Scientist: How does this 66-residue minibinder sit on its target, a Bug family tripartite tricarboxylate transporter substrate binding protein from Pseudomonadota?

Target sequence: MTQTPNTLRRALTMAALAVLGLGTTLASHAQAWPTKPIRIVVGFAPGGTTDVLARLMAQNLTDTLGQTVVIDNKPGASGNIAAAEVARAAPDGYTFLIAPTSVETA

Starting design: PKEIIRLVPNAIDKNGNPVPHGKPFSPASAAAMRILYRAFRSRPLPGVSRIRLDKDGRYIEFEVDQ

The predicted pose of the binder on its target:
Amino acid sequence: MTQTPNTLRRALTMAALAVLGLGTTLASHAQAWPTKPIRIVVGFAPGGTTDVLARLMAQNLTDTLGQTVVIDNKPGASGNIAAAEVARAAPDGYTFLIAPTSVETA
Amino acid sequence: PKEIIRLVPNAIDKNGNPVPHGKPFSPASAAAMRILYRAFRSRPLPGVSRIRLDKDGRYIEFEVDQ
């Protein structure tokens, strides 16, 4: 049973055709990406340097790319919980891990 | 002192291993990283002194002045 065309579905289809039909386009501009919210997973508690940077990224990307950015704090296991979350996400360019490199020197 | 922070796509985990399931790097993630890099360069982030795209496109590195 397929969904019948309706106003909401037609609007999504039109936007998706503009982007998904060109999903293999080489990135020279934001034409094929982003078309939906971006998720940034943070492996540390809110308020730390990585969280602050993630929030600044969210503001930047909303302003420049017009997409909502969801910040998902997944603290624990020295960032391994966040890494596992990102690892099981779809590899479609909408889920990212943010992590400090200084963690390896601690 | 500066803090070095990386933004990493789904293509590798924090340990540098390919994900998901050994894929080295997805075309979608590679395209996204370039667009993100340009966006961050076009409108710099407050408190970030340097932004660098990895030569293989595996991460974007930020030097945070804090």

Colleague: The binder's first strand pairs with the target backbone at L97, A99 and T101. Its helix and the following loop cover a largely hydrophobic target surface including W33, L56, M57, L61 and F96. All structures and binding effects here are computed estimates, untested by experiment.

Scientist: What happens with the binder edits L7Y and L45G?

Colleague: The candidate underperforms badly in silico. Strand position 7 trades target F96 for I40 and I98, while glycine strips loop position 45 of its contacts with target L56, M57 and N60. Lost hydrophobic cover may contribute, though the edits can't be separated.

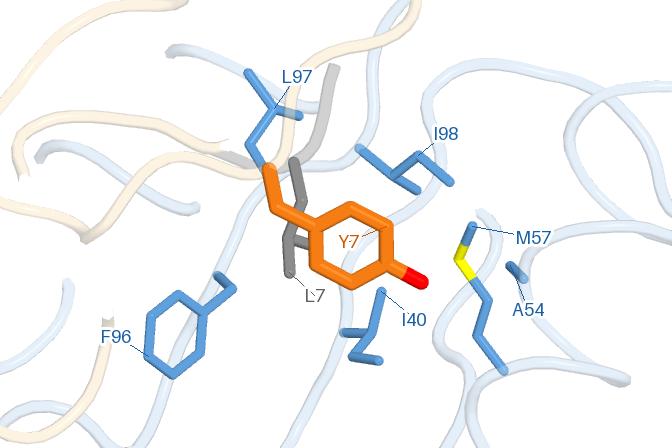
L7Y near target I40, M57, F96 and I98, with the old side chain gray, the new one orange and target residues blue. Only one of the repeated predictions is pictured each time, with dashes for its possible hydrogen bonds; the discussion ignores those that don't recur across predictions.

Scientist: And N10W with L45T?

Colleague: The predicted effect is negative. In its loop, tryptophan loses the asparagine's hydrogen bond to the target's A89 backbone and only grazes V86 and L97. The shorter threonine reaches just target L56. Either loss could matter.

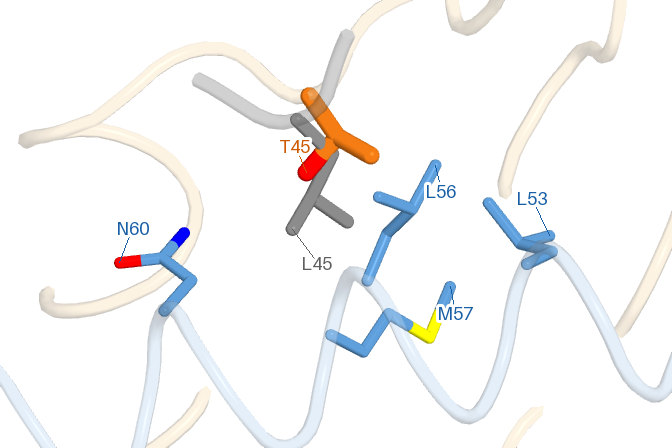
L45T beside target L53, L56, M57 and N60.

Scientist: How about N10A, A31F and L45F?

Colleague: In silico it is a tie, so the starting design remains the incumbent. A10 forms a backbone hydrogen bond with target T95, helix residue F31 reaches target W33, and F45 adds target L53 to leucine's contacts. Binder R43 loses its salt bridge to target D63, perhaps offsetting those gains.

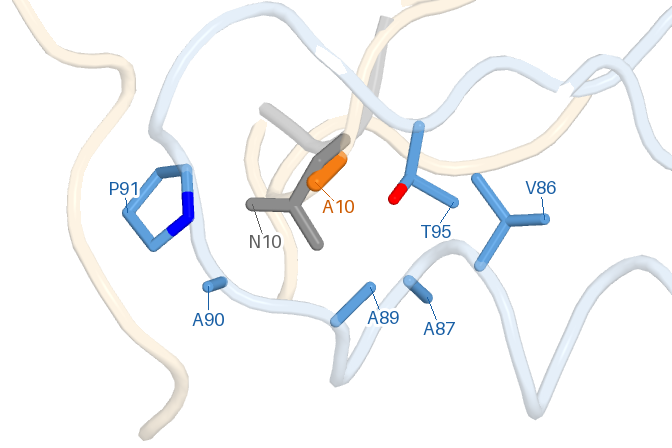
N10A near target A87, A89 and T95.

Scientist: What do V19L and S42R do?

Colleague: The predicted effect is neutral. Loop residue V19 only brushes target A87, and helix residue S42 only brushes target T64. Neither replacement holds a contact, so little seems at stake.

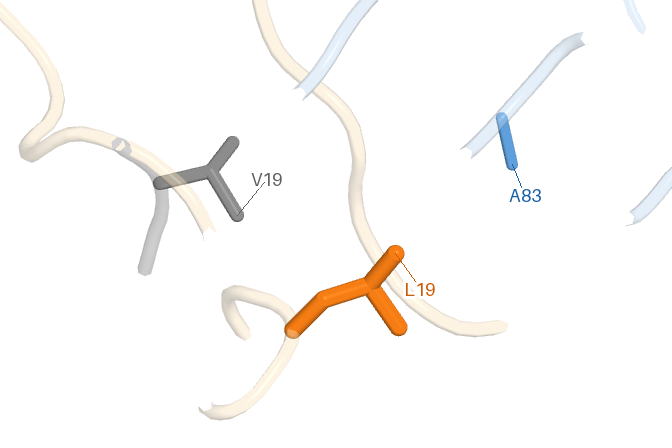
V19L near target A83, with the old binder overlaid on the new pose.

Scientist: L7M together with I35E?

Colleague: This candidate comes out level in silico. Methionine keeps target F96 and exchanges M57 for I98, plausibly a fair hydrophobic trade. On the helix, glutamate retains target W33 but loses L65.

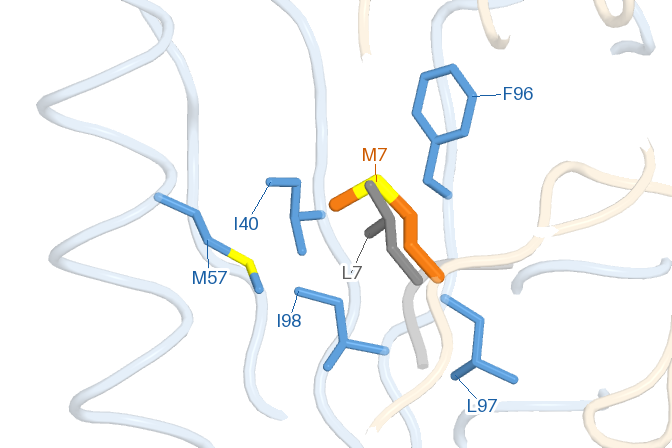
L7M among target M57, F96 and I98.

Scientist: What about A28K, A32I and L36I, all on the helix?

Colleague: The prediction is essentially unchanged. K28 loses alanine's contact with target D92, I32 swaps target G93 for F96, and I36 meets target W33, L61 and F96 just as leucine does. The patch stays under hydrophobic cover, which may explain the tolerance.

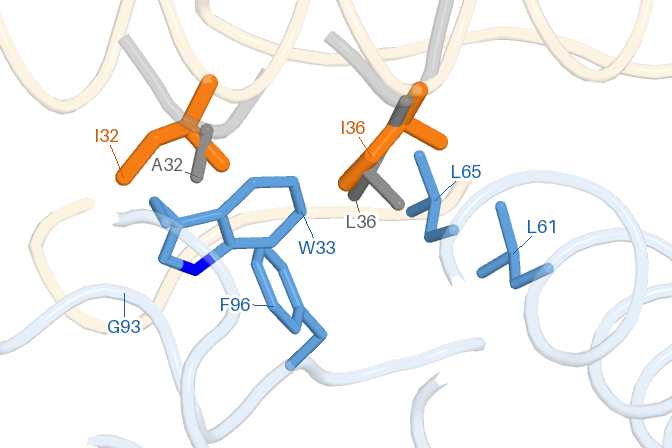
L36I and A32I facing target W33, L61 and F96.

Scientist: And E3T with N10I?

Colleague: The pair underperforms in silico. At the strand's start, T3 no longer reaches target T49. I10 has no polar side chain to bond with the target's A89 backbone and merely skims V86, so it may fit that loop poorly.

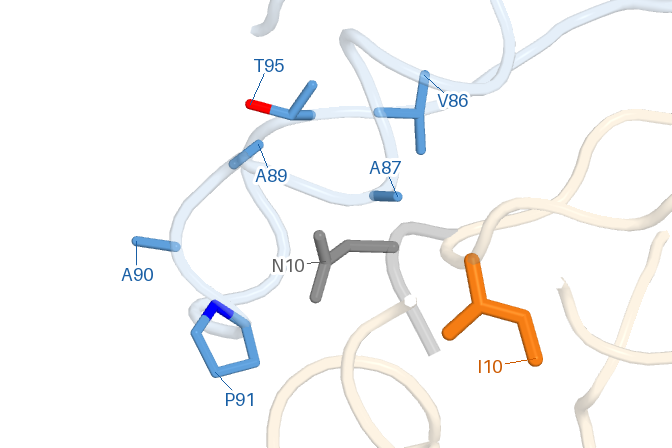
N10I near target V86 and A89.

Scientist: How do I4K and N10S fare?

Colleague: They outperform in silico, and this candidate becomes the incumbent. K4 keeps the backbone hydrogen bonds to target T101 but loses isoleucine's packing there. S10 nestles against target V86 and A89 in place of the old hydrogen bond. A compact side chain may suit that spot, though neither edit is isolated.

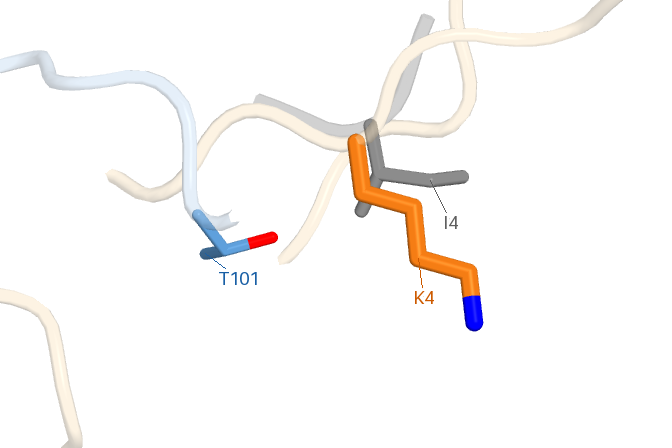
I4K beside target T101.

Scientist: What if P1Q comes with K4I, restoring isoleucine?

Colleague: The predicted effect is positive, making this the incumbent, with S10 retained. I4 lies against target T101 and V103 with the backbone bonds intact, and its branched shape generally suits strands. Terminal Q1 faintly touches target E104, where proline has no contact. The added packing is a plausible explanation, but Q1 may contribute.

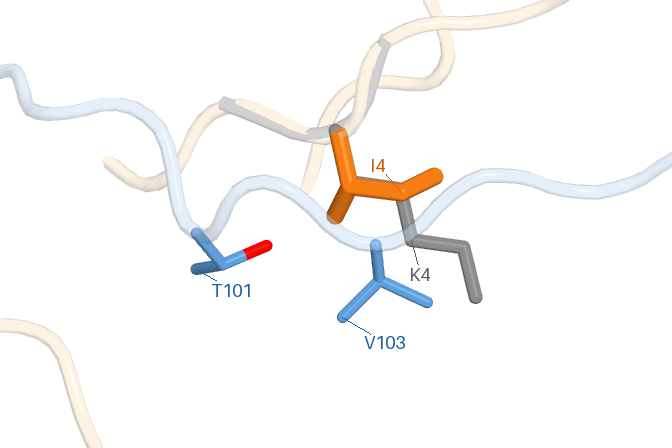
K4I beside target T101 and V103.

Scientist: Then I4S, I5L and A28K?

Colleague: That candidate underperforms in silico. Serine hydrogen-bonds to target T101 but gives up the packing on T101 and V103. L5 keeps target L53, I98 and P100 while losing T49, and K28 still meets target D92. Thinner packing along the strand may be the cost.

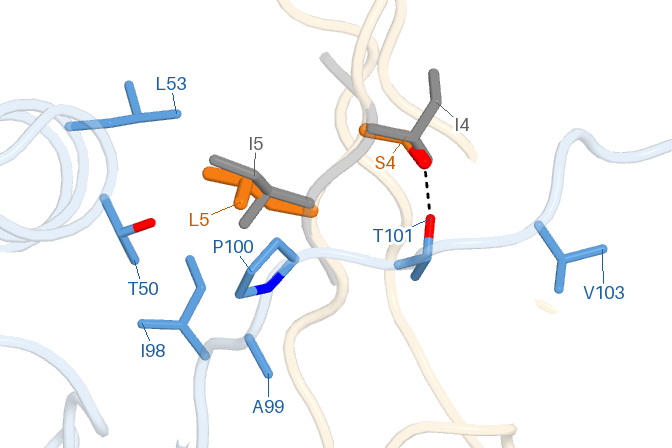
I5L and I4S near target L53, I98, P100 and T101.

Scientist: What comes of K23E and L36I?

Colleague: A negative predicted effect. Loop position 23 still touches target P91 despite its reversed charge, and position 36 keeps target W33, L61 and F96. The binder's strand loses some packing elsewhere, but the edited residues' contacts don't explain the result.

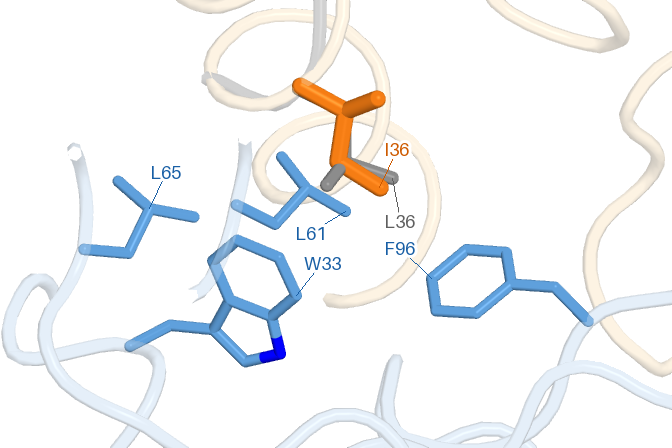
L36I against target W33, L61 and F96.

Scientist: And K2I, M33I and A39P?

Colleague: In silico they underperform by a wide margin. Strand position 2 loses faint contacts with the target's tail, I33 keeps target F96, and P39 shifts from target L65 to L61 and T64. Proline lacks the backbone NH that helices use, so helix strain is one possible cause.

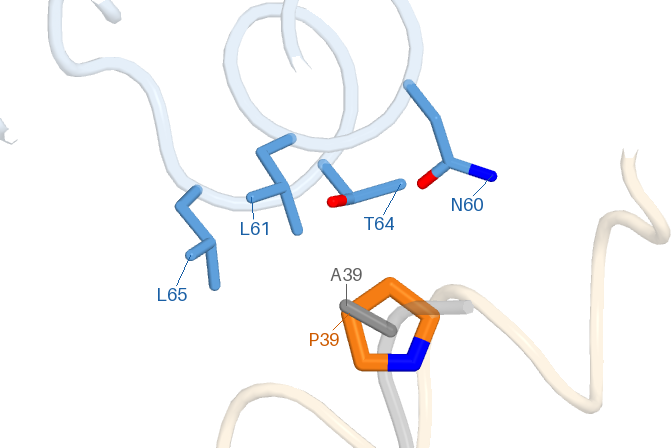
A39P near target N60, L61, T64 and L65.

Scientist: How about V8L, F25P and A28K?

Colleague: This candidate outperforms in silico, and all three edits enter the incumbent. L8 keeps its backbone bond to target L97 while its side chain moves from L97 to T105. P25, like the phenylalanine, makes no lasting contact, and K28 stays by target D92. Binder A11 and I12 gain contacts with target A87 and R88, so a better seated loop may help, though no single edit can be credited.

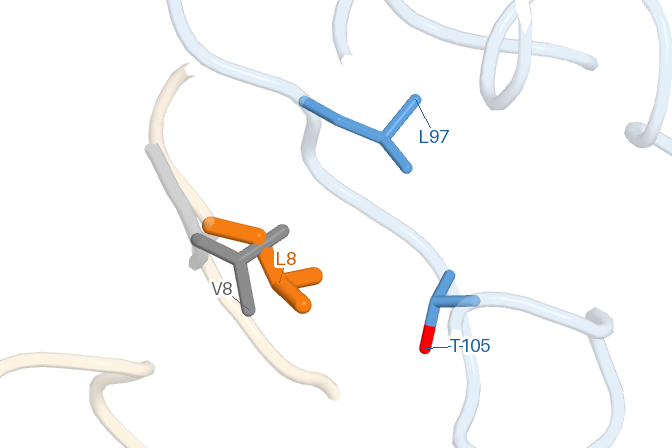
V8L between target L97 and T105.

Scientist: What do D13S and F40S do?

Colleague: The predicted effect is strongly negative. Loop position 13 loses only a glancing contact with target P91. On the helix, F40 covers target M57, N60 and L61, whereas serine scarcely reaches L61. Uncovering that hydrophobic patch seems the likelier cause.

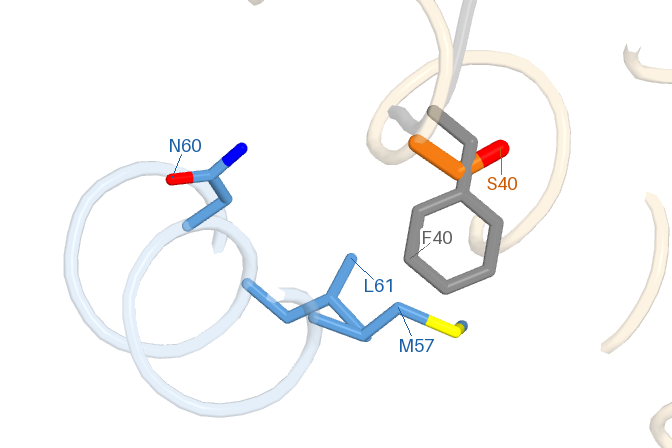
F40S facing target M57, N60 and L61.

Scientist: S10F with S26R?

Colleague: It underperforms heavily in silico. In the incumbent, binder loop residues S10 and S26 hydrogen-bond to the target backbone at A89 and P91, respectively. Both bonds vanish, along with contacts from binder A11 and I12. The larger side chains probably can't tuck against this target loop.

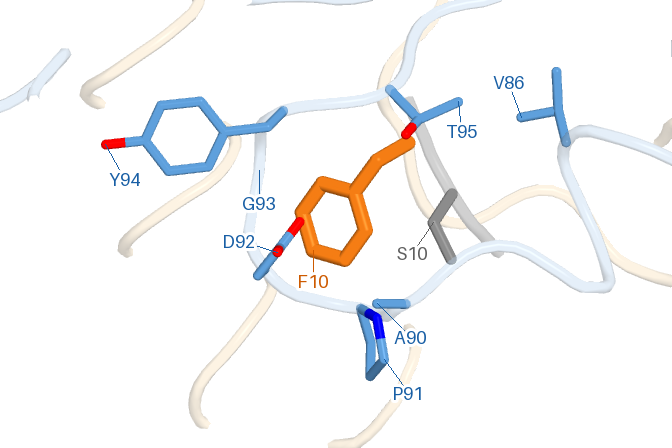
S10F near target V86, A90 and P91.

Scientist: And I5R, A11V and V48W?

Colleague: The predicted loss is large, and the pose shifts. R5 gives up isoleucine's contacts with target T49, T50, L53 and I98, and V11 loses the backbone bond to target A87. Loop residue W48 rests more fully on target L53. A charge probably suits the hydrophobic site at position 5 poorly, though the shift blurs attribution.

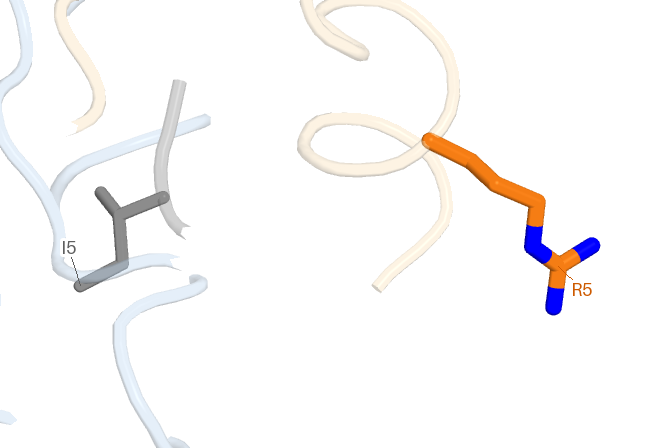
I5R, with the old binder overlaid on the new pose.

Scientist: What about R6N and R43V?

Colleague: Their predicted effect is sharply negative. N6 keeps the strand's backbone bond to target A99 and replaces packing on T101 with a hydrogen bond. V43 loses the salt bridge to target D63 and the contact with T64. That bridge also disappears in an earlier neutral candidate, so it may be only part of the explanation.

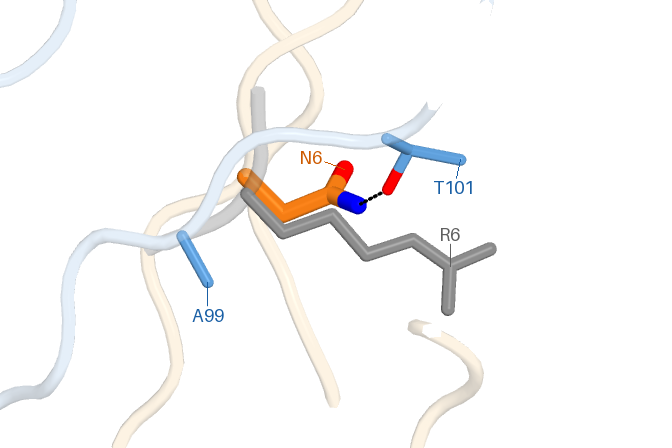
R6N beside target A99 and T101.

Scientist: And L8A, A32T and L36I?

Colleague: The candidate underperforms in silico. A8 retains the backbone bond to target L97 but no longer reaches T105. T32 keeps target W33 and loses G93, while I36 preserves leucine's partners. Binder S10 also lets go of target A89, so several small losses may add up.

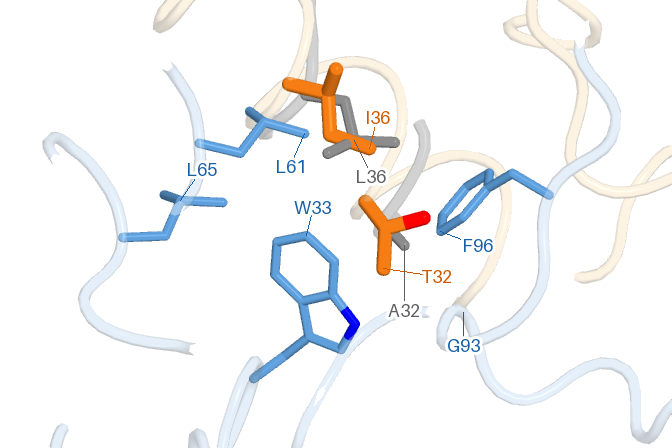
L36I and A32T near target W33, L61, G93 and F96.

Scientist: Which design is best overall?

Colleague: The incumbent carrying P1Q, V8L, N10S, F25P and A28K. It far outperforms the start in silico, with a confidently predicted interface.

Final design: QKEIIRLLPSAIDKNGNPVPHGKPPSPKSAAAMRILYRAFRSRPLPGVSRIRLDKDGRYIEFEVDQ

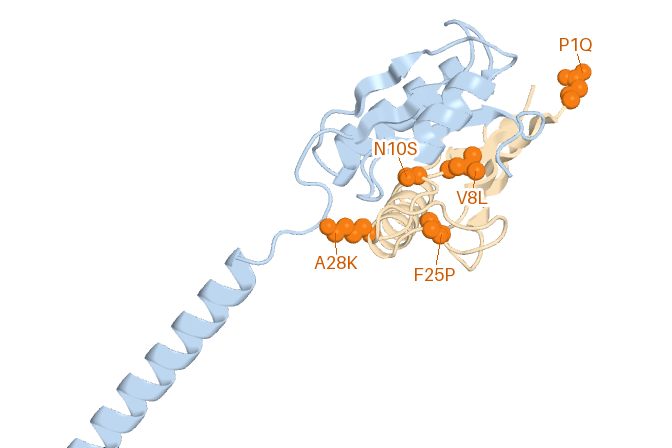
The final complex, with the target pale blue, the binder pale orange and side chains that differ from the start as orange spheres.

Scientist: So what does this target want from a binder?

Colleague: Every candidate combines edits, so the lessons are inferences. The predictions favor a binder strand whose positions 4, 6 and 8 pair with target T101, A99 and L97, with hydrophobic side chains at 4, 5, 7 and 8. They favor small residues at binder positions 10, 11 and 26, close to the backbone of the target's A87 to P91 stretch. Binder L36, F40 and L45 supply hydrophobic cover for the target's F96, L61, M57 and L56 surface, with R43 meeting target D63 at the edge. They disfavor designs with bulk at 10, a charge at 5, proline at 39, or small side chains at 40 or 45.